User: The target is phosphate butyryltransferase from Eubacteriales.

Target sequence: MEKFEEIYKRAQTLPIVPRIAVVVPDRHSLEAIEEAVDLGLATAAFFMTTATEQYILDKVRSSAFSYYVLDSVEEAAEYAVAACSASECHMLMKGNLDSSVLLRAVLQKDSGLTEGKLLTHLAWLEMPSYHKLFIVTDGGMIPHPDLEEKEEILQHAVDYSHRLGLKEPKIAVLAAAEKVNPKLKETTDAAYLKDQAASGKYGSCIVEGPISFDLAYMPGAAEVKGYHSPVAGDADVLLVPDLVSGNLLAKALVYGGGGEMAGLIVGARVPILLISRSASAKEKMNTIALAVVLTQTPDEKELR

Starting minibinder: MSALERFRRLLASGRALTRDELIELLKAYIEARRALFDSGGKDPELRREYEELLELFRAFSRNHDVRRF

Predicted complex (target, then binder):
């Protein structure tokens, strides 16, 4: 998969049109939903409150879409989660509420959406300077992942690469350099992940680490440094050492490098779309299209 | 009359639910799911009630499926 355009094309040809549970819609989320519906990518159900802006209430009430008007944002989140648990909605979109409120509803043990997995953030990027889509993870959910959490982050990246048809993702476990230094936890963790991957622990993938960003991203850098790995210059996944490094990297690539992004929270039974109010229309549509494809190509392991 | 009996009758009538009725149905589904979870998932009566409410909610939700504004 080289560009988001291919994801849009695939999403438009899928036999099932998924329904998005929109939790407390605002003007930005409503505009994104209108466009996705007009393109035939998705349908929607709206979980609102009496405090929802009157323009939004009037527009949704005049539509033929399903909607609920609840007493609080907490109930709106709970009812949206229930609709997803019932398989009547296939993804959650956050509108005008704190992400903590929505995530708390998802993580309730009786929600029907927990799978005993860590919730992690996957950011897909399309860059003018790179030949294919790639993931940066985790730049959104896990501030200081320990080794076990890094294994779950890696496993999610593998599983979601497989869902998009990438059979053997190349994973770069990033550090500042390539040498294992016992005093630098990110380098010893990377070596551990590489060894476990080689033993088959994470399924079909190739893990390299520790590896610098320039070696993972720049095709010519490996030759200059005399570095030999199938991951070098051809990474599908950049696994970062912590949230801050991933967040800054993804933002630098988008705003500094002219990239386009789509980000999802995964680890629950449905994907969760936390689209920034400052996100471009293209980022919103990239995110929806990606979620549409991912909801219709489940990993058999995740159907349980 | 129980929530389950009432919604069975409404389904049989062929009539669409009002907004308030759809909220009541979803509330009943949430409560049944919670009760089954709190019981450890093993109580056959709670499982039957949960599964019936789930199927009722799905049936009524399919009747409200909309693809356009």
């Amino acid at each position: 998969m080289e560009k988001f355009e291919e994801i849009y094309k695939r999403a438009q040809t899928l036999p099932i049109v998924p329904r998005i549970a929109v939790v407390v819609p605002d003007r930005h989320s409503l505009e994104a939903i209108e466009e996705a519906v007009d393109l035939g990518l998705a349908t929607a159900a709206f979980f609102m409150t009496t405090a929802t802006e009157q323009y939004i209430l009037d527009k949704v009430r005049s539509s033929a879409f399903s909607y609920y008007v609840l007493d609080s944002v907490e109930e709106a989140a709970e009812y949206a989660v229930a609709a997803c648990s019932a398989s009547e909605c296939h993804m959650l979109m956050k509108g005008n509420l704190d992400s903590s409120v929505l995530l708390r509803a998802v993580l309730q043990k009786d929600s029907g959406l927990t799978e005993g997995k860590l919730l992690t953030h996957l950011a897909w990027l399309e860059m003018p300077s790179y030949h294919k889509l790639f993931i940066v993870t985790d730049g959104g959910m896990i501030p200081h992942p320990d080794l076990e959490e890094k294994e779950e982050i890696l496993q999610h990246a593998v599983d979601y690469s497989h869902r998009l048809g990438l059979k053997e993702p190349k994973i770069a476990v990033l550090a500042a350099a390539e040498k294992v230094n016992p005093k630098l936890k990110e380098t010893t963790d990377a070596a551990y992940l590489k060894d476990q991957a080689a033993s088959g622990k994470y399924g079909s993938c190739i893990v390299e680490g520790p590896i610098s960003f320039d070696l993972a991203y720049m095709p010519g850098a490996a030759e200059v440094k005399g570095y030999h790995s199938p991951v070098a210059g051809d990474a599908d996944v950049l696994l970062v050492p912590d949230l801050v490094s991933g967040n800054l990297l993804a933002k630098a690539l988008v705003y500094g490098g002219g990239g386009e992004m789509a980000g999802l929270i995964v680890g629950a039974r449905v994907p969760i779309l936390l689209i920034s109010r400052s996100a471009s229309a293209k980022e919103k549509m990239n995110t929806i299209a990606l979620a549409v494809v991912l909801t219709q190509t489940p990993d058999e392991k995740e159907l349980r | 009359m129980s929530a389950l009996e009432r919604f069975r009758r409404l389904l049989a009538s062929g009539r669409a639910l009002t907004r308030d009725e759809l909220i009541e149905l979803l509330k009943a589904y949430i409560e049944a799911r919670r009760a089954l979870f709190d019981s450890g998932g093993k109580d056959p009566e709670l499982r039957r009630e949960y599964e019936e409410l789930l199927e009722l909610f799905r049936a009524f939700s399919r009747n409200h499926d909309v693809r356009r504004f």

All structures and changes in binding discussed here are predictions, not measurements.

What does R19I+R33L do in the binder's second helix?

Reply: Binder Arg19 hydrogen-bonds to target Tyr67, and Arg33 to target Ser85 and the backbone of Asp110 and Ser111. Predicted affinity decreases sharply, so the starting design remains the current lead. No reliable pose emerges. Losing those bonds may be responsible, though the two mutations cannot be separated.

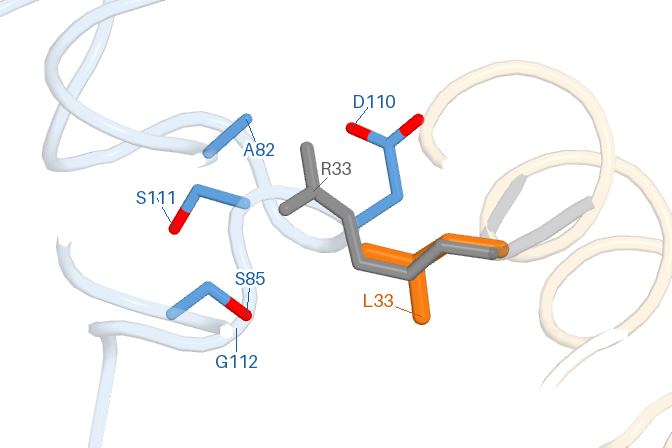
R33L near target Ser85, Asp110 and Ser111, with the old side chain gray, the new one orange and target residues blue. Here and below, any dashes link polar atoms that lie close in one sampled model; the description keeps to bonds found in a majority of the models.

User: What about F69Y, at the binder's tail?

Reply: Phe69 rests against target Leu30, Glu34, Phe46, Ser63 and Phe65. Predicted affinity is essentially unchanged, and the mutation is dropped. Tyr69 makes no lasting contact, suggesting that this position contributes little.

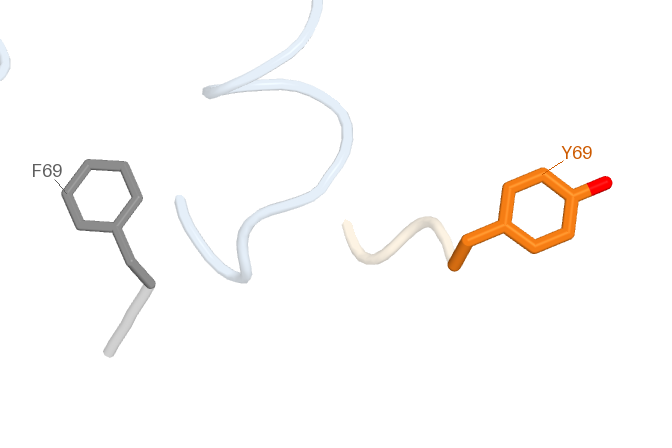
F69Y, with no target residue close enough to draw.

User: How does R19E+D38A fare in helix 2?

Reply: Arg19 lies against target Tyr67, while Asp38 has no consistent partner. The pair is predicted to improve binding and becomes the current lead. Glu19 preserves the packing and hydrogen bond with Tyr67 and adds a salt bridge to target Arg61. Ala38 makes no stable contact, so the new charge pairing is the likelier cause, although it is not isolated.

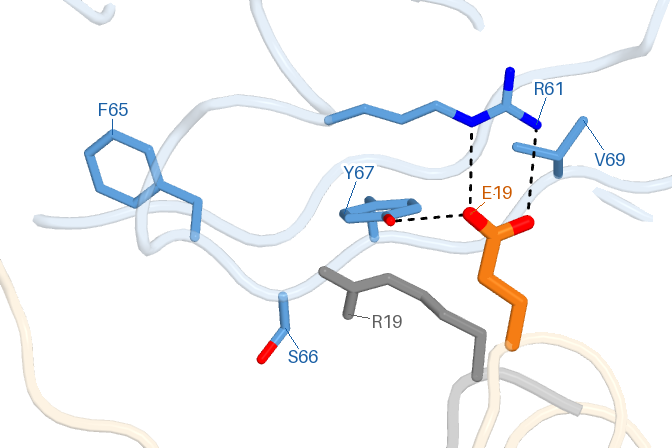
R19E beside target Arg61 and Tyr67.

User: Leu26, in the same helix, touches target Tyr68, Tyr79 and Ala82. What happens with L26W?

Reply: Predicted affinity decreases greatly, and the binder cannot be placed with confidence. Tryptophan is probably too bulky for the space leucine fills by the two tyrosines.

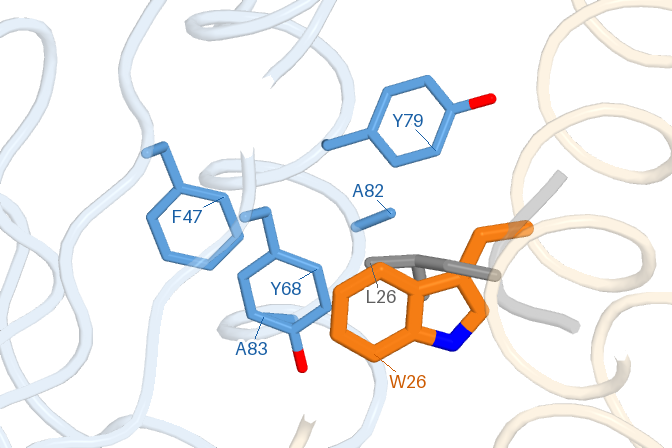
L26W among target Tyr68, Tyr79 and Ala82.

User: Its neighbor Lys27 only grazes target Tyr79. What does K27Y do?

Reply: It is predicted to impair binding severely. There is no dependable pose, and lysine's marginal contact does not explain so large a loss.

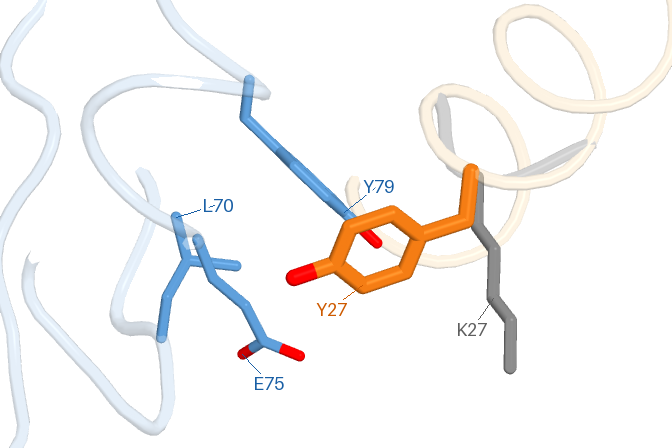
K27Y near target Leu70, Glu75 and Tyr79.

User: And Y29H+R34Y, further along helix 2?

Reply: Tyr29 covers target Ala82 and Ala86 and hydrogen-bonds to Ser85, while Arg34 forms salt bridges with target Glu78 and Asp110. This round brings a large decrease in predicted affinity and leaves the pose uncertain. Histidine may cover the alanines poorly, and tyrosine lacks the charge to pair with the acids. Either could matter.

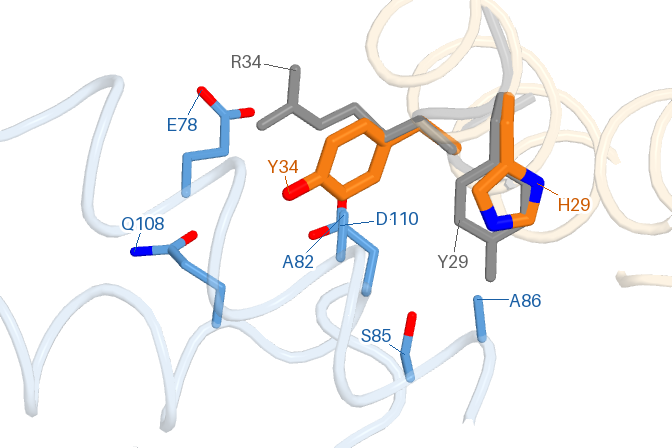
Y29H+R34Y with target Glu78, Ala82, Ser85, Ala86 and Asp110.

User: Leu22, also in helix 2, leans on target Tyr68. What about L22M?

Reply: Predicted affinity increases, and Met22 joins the current lead. It touches the same tyrosine, so no new partner explains the gain. Its flexible, sulfur-containing side chain may fit the ring more closely.

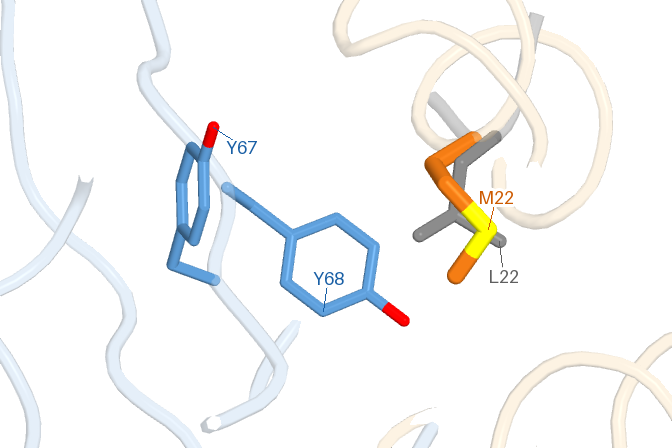
L22M beside target Tyr67 and Tyr68.

User: What does S61N do in helix 3?

Reply: Ser61 hydrogen-bonds to the target's Arg19 and Glu88. The mutation is predicted to impair binding. Asn61 still touches Glu88 but makes neither bond. Elsewhere, binder Asp65 loses its salt bridge to target Arg19, and binder Leu26 and His64 lose contact with target Ala82 and Ser66, respectively. The longer side chain may nudge the binder out of position.

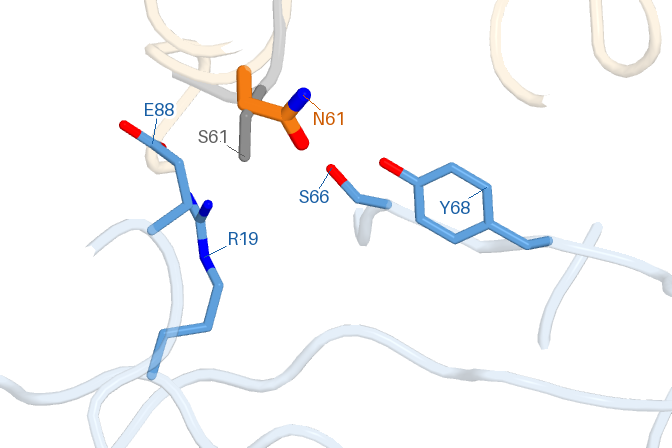
S61N near target Arg19, Ser66 and Glu88.

User: How about F37Y+V66A, one mutation in each of these helices?

Reply: Phe37 lies against target Lys109 and Asp110, and Val66 against target Ala64. Predicted affinity decreases. Tyr37 keeps both partners, Ala66 has no stable contact, and packing shifts around binder Ile23 and Lys27. The lost valine contact could be the cost, but so could the added hydroxyl.

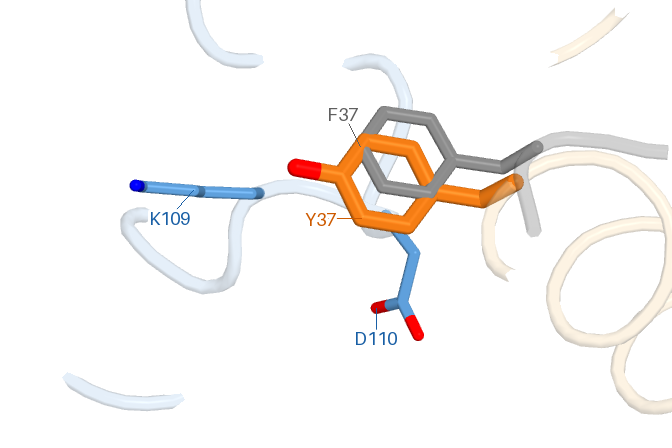
F37Y beside target Lys109 and Asp110.

User: Back in helix 2, what comes of E19W+R33T?

Reply: Glu19 engages target Arg61 and Tyr67, and Arg33 bonds to target Ser85 and the backbone of Asp110 and Ser111. Predicted affinity decreases steeply, with no trustworthy pose. Tryptophan cannot form the salt bridge, and threonine is probably too short to reach the target loop.

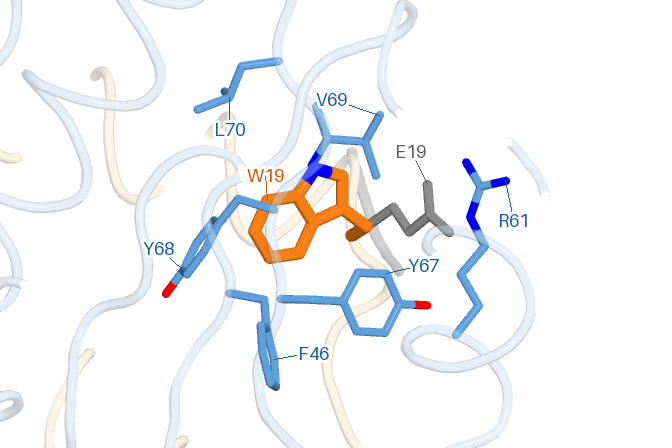
E19W near target Arg61 and Tyr67.

User: What about R34K+F57Y?

Reply: Arg34 pairs with target Glu78 and Asp110, while Phe57 in helix 3 sits on target Ala83, Ala86 and Glu88. Together the mutations are predicted to improve binding, and both enter the current lead. Lys34 keeps the Glu78 salt bridge but only touches Asp110. Tyr57 retains the ring's packing and adds a hydrogen bond to target Tyr68, and binder Ile23 shifts from target Tyr79 to Tyr68. The new bond plausibly helps, though neither mutation is tested alone.

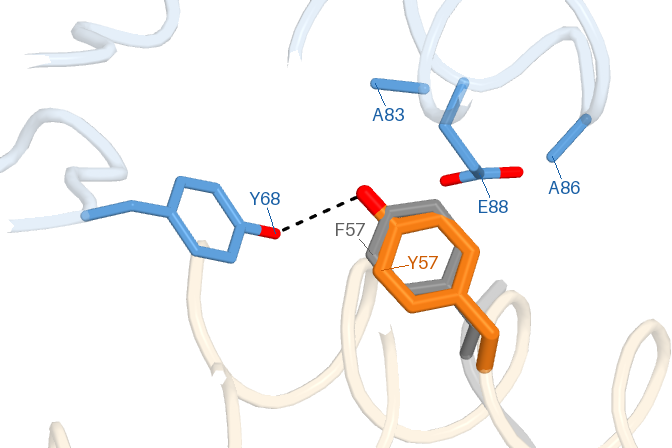
F57Y with target Tyr68, Ala83, Ala86 and Glu88.

User: And K34Q+R58L?

Reply: Lys34 pairs with target Glu78, and Arg58 in helix 3 bonds to the backbone of target Ala86 and touches Glu88. Predicted affinity decreases sharply. Gln34 merely brushes Glu78 and Asp110, while Leu58 keeps only the Glu88 contact. Binder Arg62 also loses its salt bridge to Glu88. Removing positive charges near these acids likely outweighs the bond binder Arg33 gains to target Ser111.

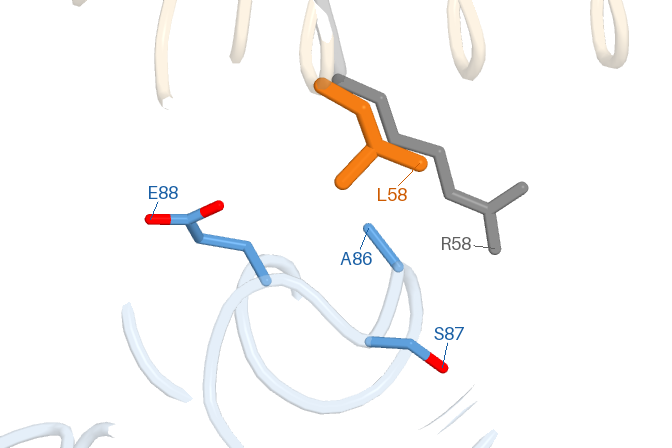
R58L beside target Ala86, Ser87 and Glu88.

User: Ser61 hydrogen-bonds to target Glu88, and Arg68 in the tail hardly reaches target Ala64. How does S61V+R68K fare?

Reply: It is predicted to impair binding. Lys68 settles against Ala64 and helix 2 gains contacts, but Val61 touches Glu88 without bonding, and binder Arg62 loses its salt bridge there. As with S61N, serine's small size and hydroxyl may be what is missed.

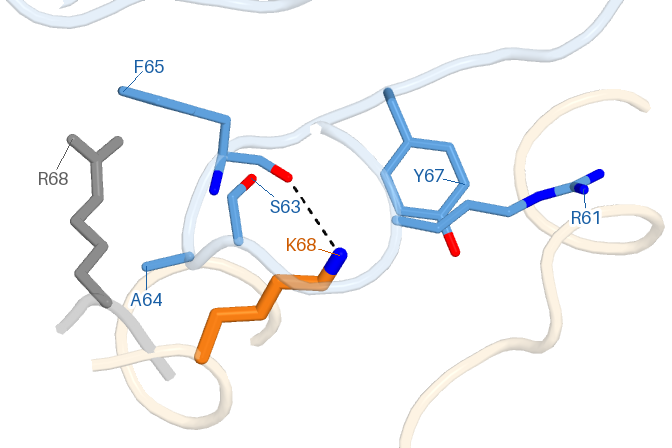
R68K near target Ser63, Ala64 and Phe65.

User: What does L26A+F37L do in helix 2?

Reply: Leu26 contacts target Tyr68 and Tyr79, and Phe37 target Lys109 and Asp110. The decrease in predicted affinity is large, and no convincing pose results. Both smaller side chains probably sacrifice packing. Alongside L26W, this suggests that position 26 needs a medium size, though F37L may share the blame.

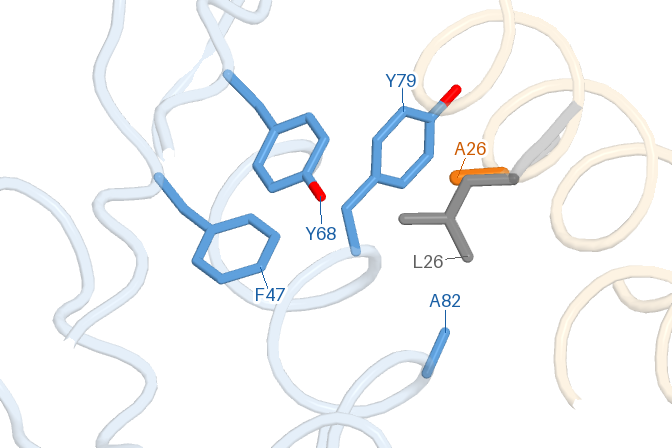
L26A among target Tyr68, Tyr79 and Ala82.

User: How about L36Y+R58Q?

Reply: Leu36 in helix 2 has no regular target partner, while Arg58 meets target Ala86 and Glu88. Predicted affinity decreases. Tyr36 finds no partner either, and Gln58 preserves the backbone bond and packing. Binder Lys27 and Arg33 gain contacts, while Phe37 loses target Lys109. As with R58L, losing a positive charge near Glu88 may hurt, but the contacts do not settle the cause.

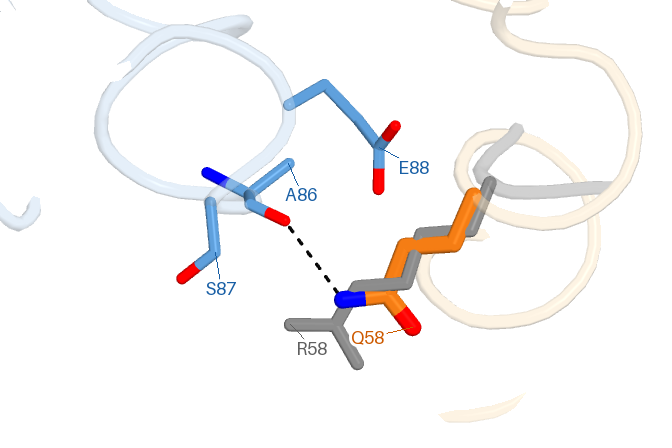
R58Q beside target Ala86, Ser87 and Glu88.

User: Which design comes out best overall?

Reply: The current lead, carrying R19E+L22M+R34K+D38A+F57Y, shows a large increase in predicted affinity over the start, with a confidently modelled interface.

Final sequence: MSALERFRRLLASGRALTEDEMIELLKAYIEARKALFASGGKDPELRREYEELLELYRAFSRNHDVRRF

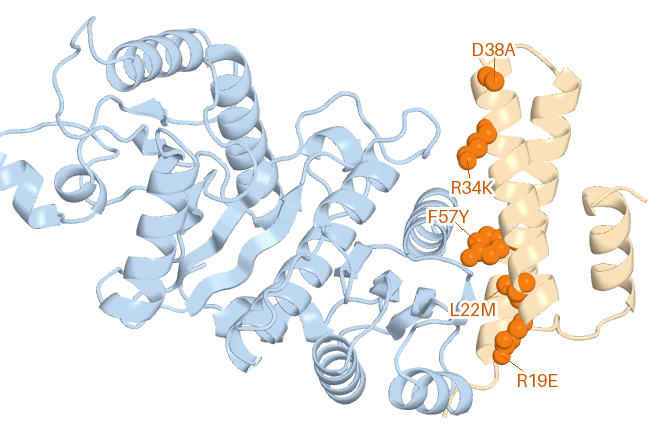
The final complex, with the target pale blue, the binder pale orange and side chains that differ from the start as orange spheres.

User: What does this target want from a binder?

Reply: The predictions favor a hydrophobic center with polar edges, presented by helices 2 and 3. Binder Met22, Ile23, Leu26 and Ile30 supply medium-sized nonpolar side chains around target Tyr68 and Tyr79. Binder Tyr29 and Tyr57 cover the target's helical alanines while hydrogen-bonding to its Ser85 and Tyr68.

At the edges, they favor an acid at binder position 19 facing target Arg61, a positive charge at 34 facing target Glu78, and Arg58, Arg62 and a small hydroxyl at 61 around target Glu88. Binder Arg33 and Phe37 hold the target loop around Asp110.

They disfavor much larger or smaller residues at binder position 26, tyrosine at 27, replacing Ser61, and removing the positive charges at 33, 34 or 58. Much of this rests on paired mutations, so the individual preferences remain inferences.